Mutating a helical minibinder against a polyketide cyclase

The starting design is a 78-residue minibinder with three helices, modelled against a polyketide cyclase from Pseudomonadota (the target sequence may be just one domain of the protein). Its first helix lies across a largely nonpolar patch of the target, its second helix sits beside a neighboring loop and strand, and its third stays out of the interface.

Target sequence: MATIWWEQAVAVPAAVAWAALRRVDRAQVLFSPVLVDGCMHGDIRELVFANGLQVKERIVSVDEQKRRVAYSAQGAPFEHHSASMQVVEDTRGGCRLIWVSDFLPDTLEEAVRPLVIEGAAAFAANLEAGHSLD

Starting binder sequence: DDDDDDDDDRLEYLLFLALMAVDKAIRKALASGKINAEEAQELQKKVRSWVREAQEDGENGSEKAIEELQDIIEELLQ

Here is the predicted structure of the unmutated complex.
Amino acid sequence: MATIWWEQAVAVPAAVAWAALRRVDRAQVLFSPVLVDGCMHGDIRELVFANGLQVKERIVSVDEQKRRVAYSAQGAPFEHHSASMQVVEDTRGGCRLIWVSDFLPDTLEEAVRPLVIEGAAAFAANLEAGHSLD
Amino acid sequence: DDDDDDDDDRLEYLLFLALMAVDKAIRKALASGKINAEEAQELQKKVRSWVREAQEDGENGSEKAIEELQDIIEELLQ
Repeated sequence: MATIWWEQAVAVPAAVAWAALRRVDRAQVLFSPVLVDGCMHGDIRELVFANGLQVKERIVSVDEQKRRVAYSAQGAPFEHHSASMQVVEDTRGGCRLIWVSDFLPDTLEEAVRPLVIEGAAAFAANLEAGHSLD
Repeated sequence: DDDDDDDDDRLEYLLFLALMAVDKAIRKALASGKINAEEAQELQKKVRSWVREAQEDGENGSEKAIEELQDIIEELLQ
């Protein structure tokens, strides 16, 4: 089993970052330009990456108290995928995004890790720039 | 007996790996100066075109897309 654990500093208050993250149907804006399109029907969001890759993700939980979204990518190439993004207060000001992704087969780790790292950077950049998700 | 689902999953797996590898190769070539930003954008446009073909043309599209992405990677390594 592969696990990616990535933490990203974000120079905005945790409440601001959570207000954006909890809008799971707007991930294509929040994670731009890594994501370029998206839509959501029921609990499934369909996302398009800049390279044309399309993925479907089931939203498993949106936890307001923990400021945590849990989701699972559906279908190939994953035999199993479970992930979460959580916003926590940072003692130095701002907040941190904690992004955890667990998946099989573990041979996918090298391919998936850059998407997490670049996505986390895009998240921080968009929030720090004050981009609207509307 | 129908084994097409197993072949489709394998092709999707291989396509995913090829796509991630070509993205990495393009970034590396851009960072080293082997290609400029305009050349990188043209390659990315080609990559998106092959991904679309894979989605539209099933196993034949995926096999062709994998081959074409591998050709791009090989060219960037020269």

All structures and outcomes here are computed rather than measured, with each effect judged by how one predicted interface scores against another.

On the first helix, the binder's Phe16 nestles among target Leu53, Pro77, Leu108, Ala111 and Val112. Around it, Leu19 rests on target Asn51 and Leu53, Met20 on target Ala111 and Leu115, and Glu12 on target Ala76. Tyr13 leans on target Leu108 and hydrogen bonds to target Thr107, Asp23 hydrogen bonds to target Asn51, and Arg27 forms a salt bridge with target Glu118. From the second helix, Arg48 touches target Asn51, Val51 touches target Gly52, and Gln55 hydrogen bonds to target Gln54.

Each candidate is made from, and compared with, the best design so far, which I call the reference. Mutated residues always belong to the binder, and target residues are marked as such.

The first candidate changes Asp23 to Ser, on the first helix, and is computed to be favorable. The aspartate sits against target Asn51 and hydrogen bonds to it, whereas the serine only grazes it. Meanwhile new contacts appear nearby: Leu19 with target Gly52, Gln44 with target Ala50, and Arg48 with target Val36. A smaller, uncharged side chain may let the binder settle more closely around this loop, which could be worth more than the hydrogen bond. This candidate becomes the reference.

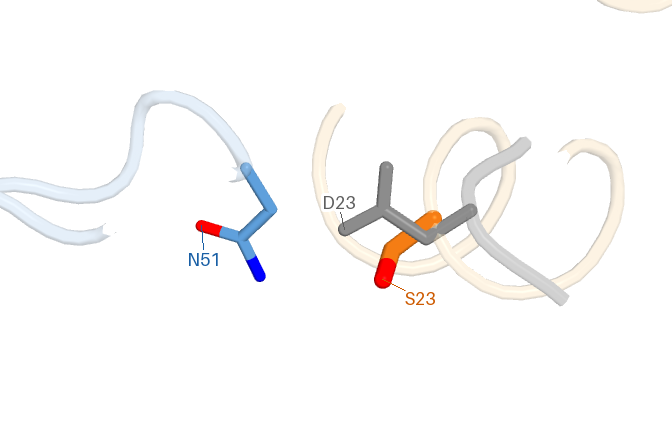
Asp23 to Ser beside target Asn51, with the old side chain in gray, the new one in orange and target residues in blue. Here and below, any dashes link polar atoms that lie close in one sampled model; the discussion ignores those that don't recur across predictions.

The second candidate combines Leu19 to Phe with Gln44 to Met, and is predicted to be severely damaging. In the reference, Leu19 on the first helix lies against target Gly52 and Leu53, and Gln44 on the second helix meets target Ala50. The mutant cannot be placed on the target with confidence, so there are no new contacts to inspect. An aromatic ring may be too bulky so close to the target's backbone, but this pair alone cannot show which mutation is responsible. Neither is kept.

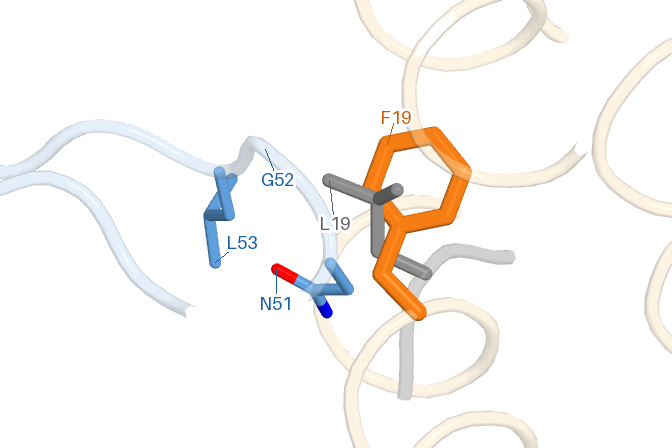
Leu19 to Phe, shown with target Asn51, Gly52 and Leu53.

Leu17 to Phe and Arg27 to Lys, both on the first helix, make the third candidate, which is superior by the score. Leu17 has no lasting contact with the target, while the phenylalanine reaches target Leu108. Lys27 gives up the arginine's contact with target Pro114 but preserves the salt bridge to target Glu118. Extra nonpolar packing with the charge pair intact is a plausible explanation, although the two effects are not separated. Both mutations go into the reference.

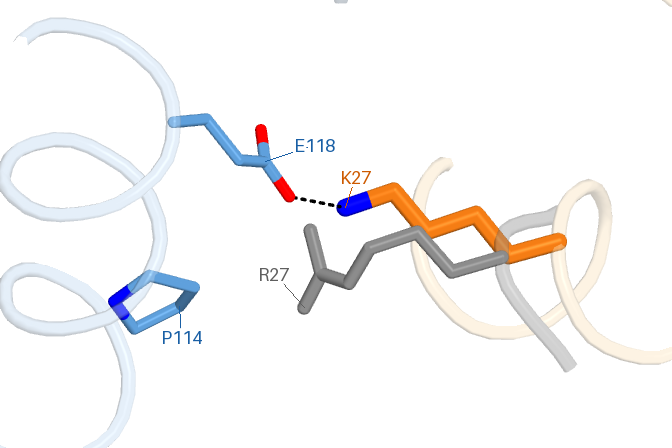
Arg27 to Lys, shown with target Pro114 and Glu118.

The fourth candidate carries Phe16 to Leu, Gln44 to Met and Gln55 to Val. It is computed to be strongly unfavorable, and its position on the target becomes uncertain. In the reference, Phe16 spans target Leu53, Pro77, Leu108 and Ala111, Gln44 just brushes target Ala50, and Gln55 hydrogen bonds to target Gln54. Leucine lacks the broad face of the ring, and valine cannot make that side-chain hydrogen bond. I suspect the loss of the ring most, but any of the three could contribute. The reference stays.

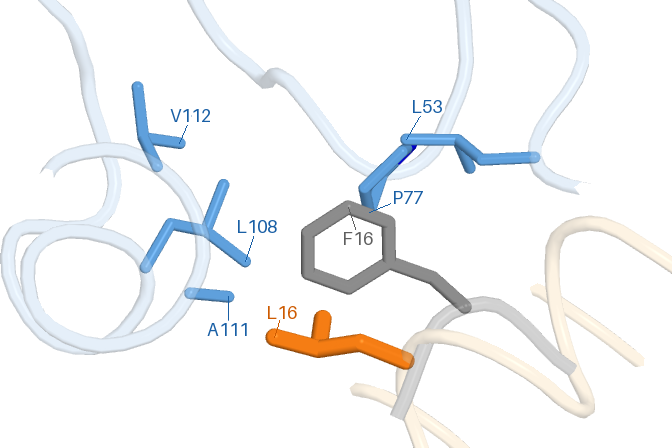
Phe16 to Leu among target Leu53, Pro77, Leu108, Ala111 and Val112.

On the second helix, the fifth candidate takes Arg48 to Gln and Gln55 to Leu, and is far inferior by the score. Arg48 lies along target Val36 and Ala50 and hydrogen bonds to the backbone of that alanine. Glutamine is shorter and uncharged, so it may be unable to do both jobs, and leucine at 55 has no polar group to offer target Gln54. No reliable binding arrangement emerges to distinguish these possibilities, and both mutations are dropped.

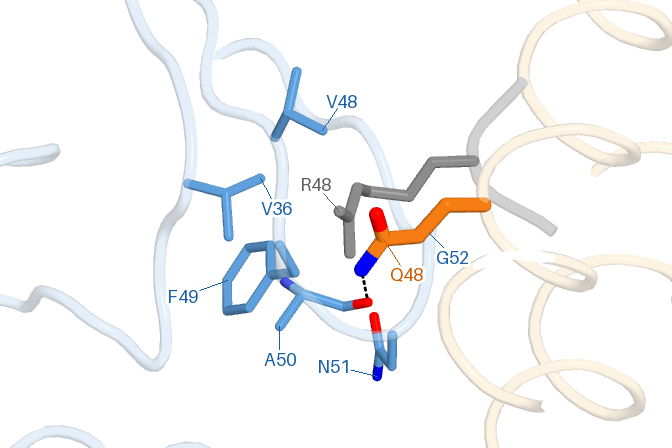
Arg48 to Gln near target Val36, Val48, Phe49, Ala50, Asn51 and Gly52.

The sixth candidate, with Tyr13 to His and Lys27 to Glu, is computed to be unfavorable. Tyr13 currently touches target Pro77 and Leu108. The histidine loses the leucine contact, but stays on the proline and adds a hydrogen bond to its backbone. Farther along the first helix, the salt bridge gives way to a negative charge close to the equally negative target Glu118. Repulsion is the likeliest cause, though it is not tested alone. The reference is unchanged.

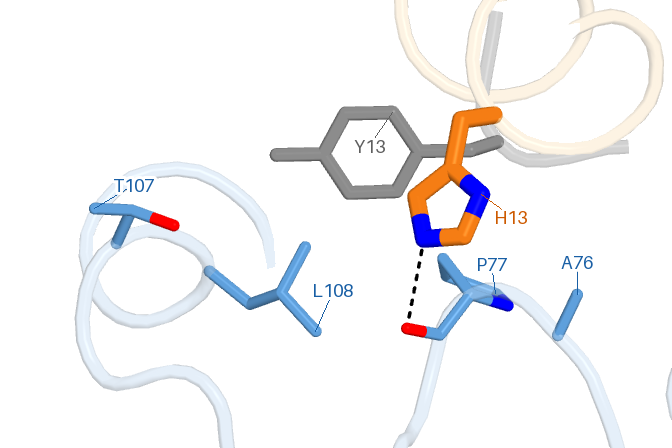
Tyr13 to His, shown with target Ala76, Pro77, Thr107 and Leu108.

The seventh candidate pairs Phe16 to Leu with Arg48 to Ile, which is predicted to be very damaging. The model finds no trustworthy placement. The pair removes both the ring in the target's nonpolar patch and the side chain that hydrogen bonds to the backbone of target Ala50, something isoleucine cannot replace. This fits the fourth and fifth candidates, without telling us how much each position matters. Neither mutation is carried forward.

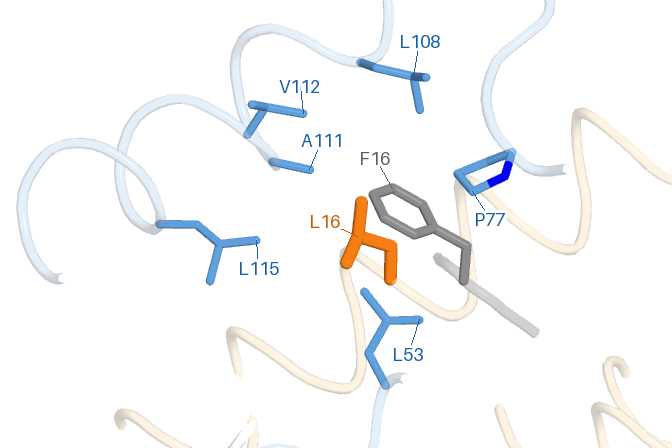
Phe16 to Leu, surrounded by target Leu53, Pro77, Leu108, Ala111, Val112 and Leu115.

Leu19 to Phe is the only mutation in the eighth candidate, and it is computed to be highly unfavorable. The leucine's fit against target Gly52 and Leu53 is replaced by an uncertain placement of the whole binder. This substitution is therefore damaging without Gln44 to Met. Both side chains are nonpolar, so size or shape is probably the trouble, and the reference keeps its leucine.

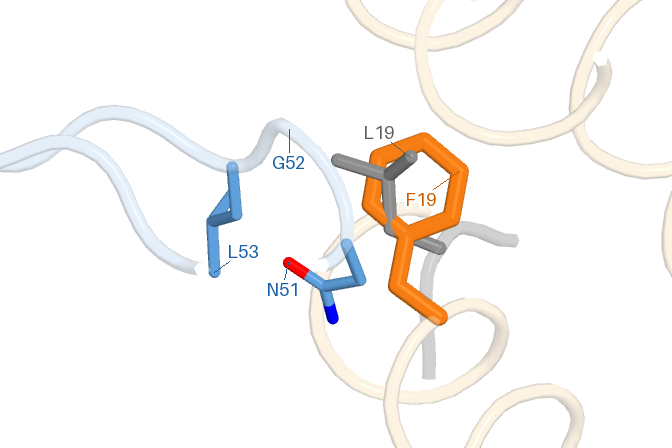
Leu19 to Phe next to target Asn51, Gly52 and Leu53.

In the ninth candidate, Val51 to Tyr on the binder's second helix comes out much inferior by the score. The valine only skims target Gly52 and Gln54, yet with tyrosine there is no dependable model of the complex. A light contact need not mean spare room, and the gap may simply be too narrow for a ring. Val51 stays.

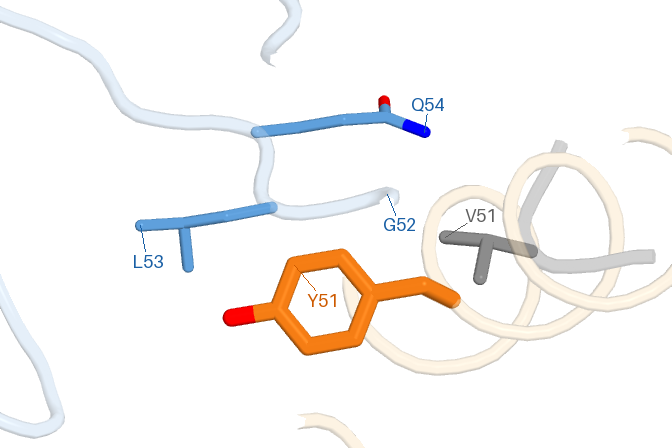
The binder's Val51 to Tyr, shown with target Gly52, Leu53 and Gln54.

The tenth candidate changes Phe16 to Tyr and is predicted to be severely damaging. Adding just a hydroxyl to the ring that contacts target Leu53, Pro77, Leu108 and Ala111 leaves the binder without a convincing placement. The hydroxyl may crowd the site, or be buried without a hydrogen-bonding partner. Taken with the leucine candidates, this suggests a site selective for both shape and nonpolar character. The reference retains Phe16.

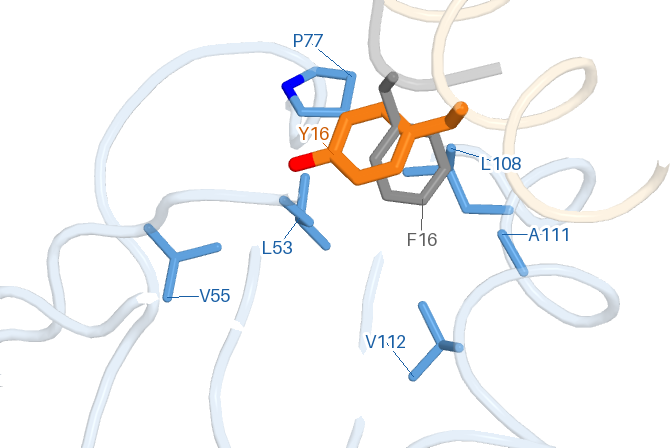
Phe16 to Tyr among target Leu53, Val55, Pro77, Leu108, Ala111 and Val112.

Tyr13 to Thr, the eleventh candidate, is predicted to be advantageous. Threonine keeps the contact with target Pro77 and gives up target Leu108. Asp9 takes over from Glu12 against target Ala76, and the hydrogen bond from Gln55 to target Gln54 disappears. The contacts do not clearly explain the gain, though a smaller residue may allow the helix to shift slightly. Since histidine also lost target Leu108, the result points further toward Glu27 as the sixth candidate's problem. Thr13 joins the reference.

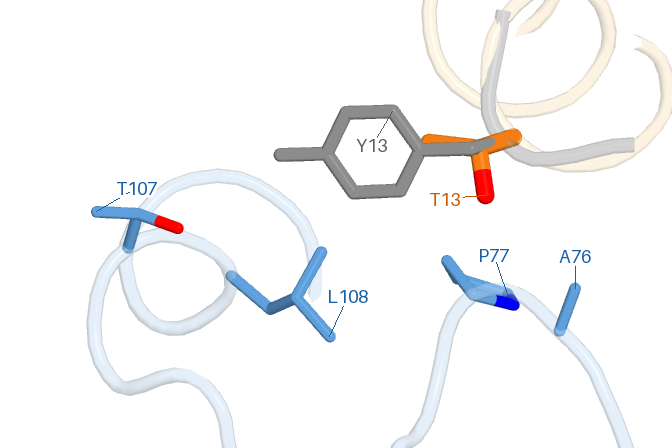
Tyr13 to Thr, shown with target Ala76, Pro77, Thr107 and Leu108.

The twelfth candidate brings together Gln44 to Glu, Ser62 to Leu and Leu69 to Val, and is computed to be favorable. Glu44 rests on target Ala50 just as the glutamine does, and Arg48 gains a contact with target Gly52. Positions 62 and 69, on the third helix, make no persistent target contact before or after. Glu44 could help position Arg48, one helical turn away, but that is a guess, and no single mutation can take the credit. All three are carried forward.

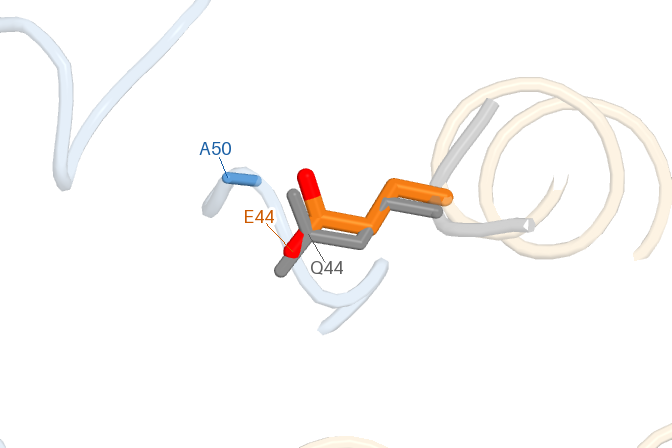
Gln44 to Glu beside target Ala50.

With Asp6 to Lys, Glu56 to Ala and Gln70 to Arg, the thirteenth candidate is predicted to be tolerated, scoring about level with the reference. These positions lie in the N-terminal loop, second helix and third helix respectively, and neither the old nor the new side chains engage the target. That probably explains why a sizeable shift toward positive charge matters so little. The reference stays as it is.

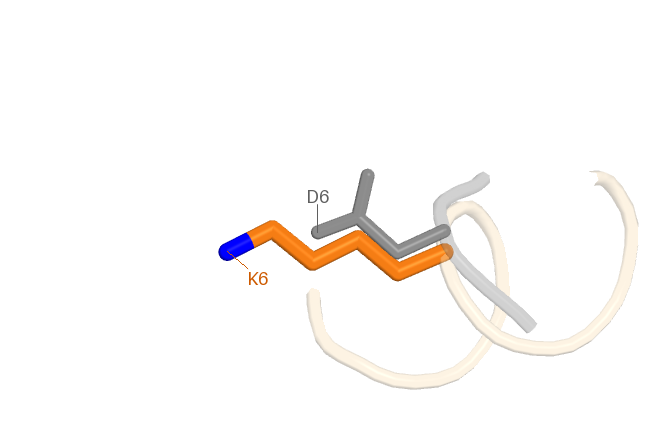
Asp6 to Lys, with no target residue near enough to be drawn.

The fourteenth candidate has Val22 to Phe and Asn60 to Pro, and is superior by the score. On the first helix, Val22 hardly reaches target Asn51, whereas the phenylalanine lies against it. That asparagine also gains hydrogen bonds from Ser23 and the backbone of Leu19, and Lys24 forms a salt bridge with target Glu110. The ring may help hold the target loop where those hydrogen bonds can form. Position 60 remains away from the target, but proline at the start of the third helix could steady the fold, so the credit cannot be assigned. This becomes the reference.

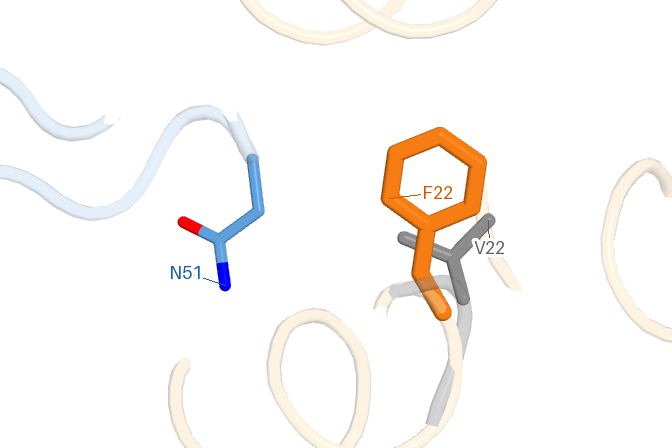
Val22 to Phe beside target Asn51.

Lys24 to Ala on the first helix, the fifteenth candidate, is computed to be essentially neutral. The salt bridge to target Glu110 is lost and the alanine makes no contact in its place. Exposed charge pairs often add little because water competes for both partners, and that may be the case here. The reference keeps Lys24.

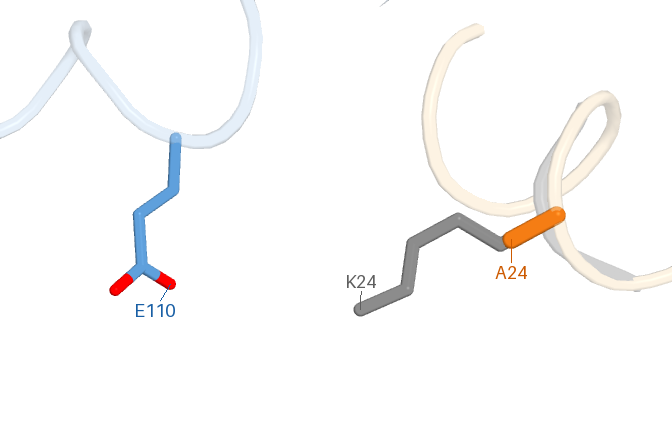
Lys24 to Ala, shown with target Glu110.

The sixteenth candidate changes Asp9 to Glu and Phe16 to Arg, and is far inferior by the score. In the reference, Asp9 touches target Ala76, and Phe16 lies on target Leu53, Pro77 and Ala111. The mutant has no well-defined position on the target. Putting a charge into that nonpolar patch seems the more likely cause, in line with the other changes at 16, although Glu9 is not tested separately. Both mutations are discarded.

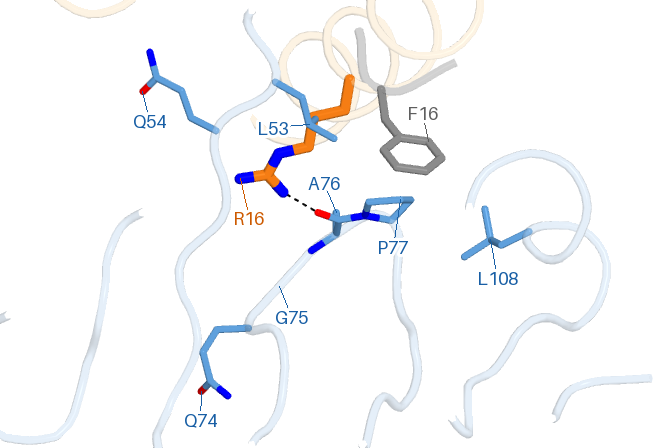
Phe16 to Arg near target Leu53, Gln54, Gln74, Gly75, Ala76, Pro77 and Leu108.

The best design overall is the fourteenth candidate, which is far superior to the start by the score and has a confidently predicted interface. It carries Tyr13 to Thr, Leu17 to Phe, Val22 to Phe, Asp23 to Ser, Arg27 to Lys, Gln44 to Glu, Asn60 to Pro, Ser62 to Leu and Leu69 to Val.

Final binder sequence: DDDDDDDDDRLETLLFFALMAFSKAIKKALASGKINAEEAQELEKKVRSWVREAQEDGEPGLEKAIEEVQDIIEELLQ

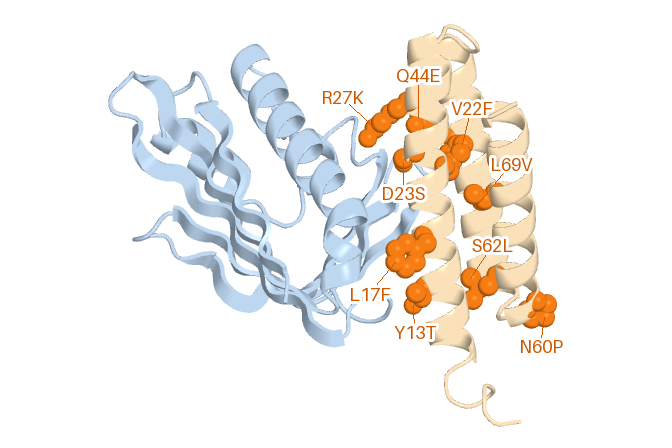
The whole final complex, with the target in pale blue, the binder in pale orange and the side chains that differ from the start as orange spheres.

For this target, the predictions favor a closely fitted nonpolar face on the binder's first helix. Its center is phenylalanine at 16, against target Leu53, Pro77 and Ala111, and leucine at 19, against target Asn51, Gly52 and Leu53. Phe17 and the unmutated Met20 extend it to target Leu108 and Leu115, and the smaller threonine is preferred to tyrosine at 13. Around target Asn51, the favored combination is a small polar residue at 23 and a ring at 22. The second helix does best with arginine at 48, reaching the backbone of target Ala50, and a compact valine at 51. A positive residue at 27 suits target Glu118, whereas the salt bridge from 24 appears optional.

The predictions argue most directly against tyrosine at 16, phenylalanine at 19 and tyrosine at 51, each of which is strongly damaging by itself. On the weaker evidence of combined mutations, they also disfavor leucine or arginine at 16, replacing Arg48, and placing a negative charge at 27 opposite target Glu118.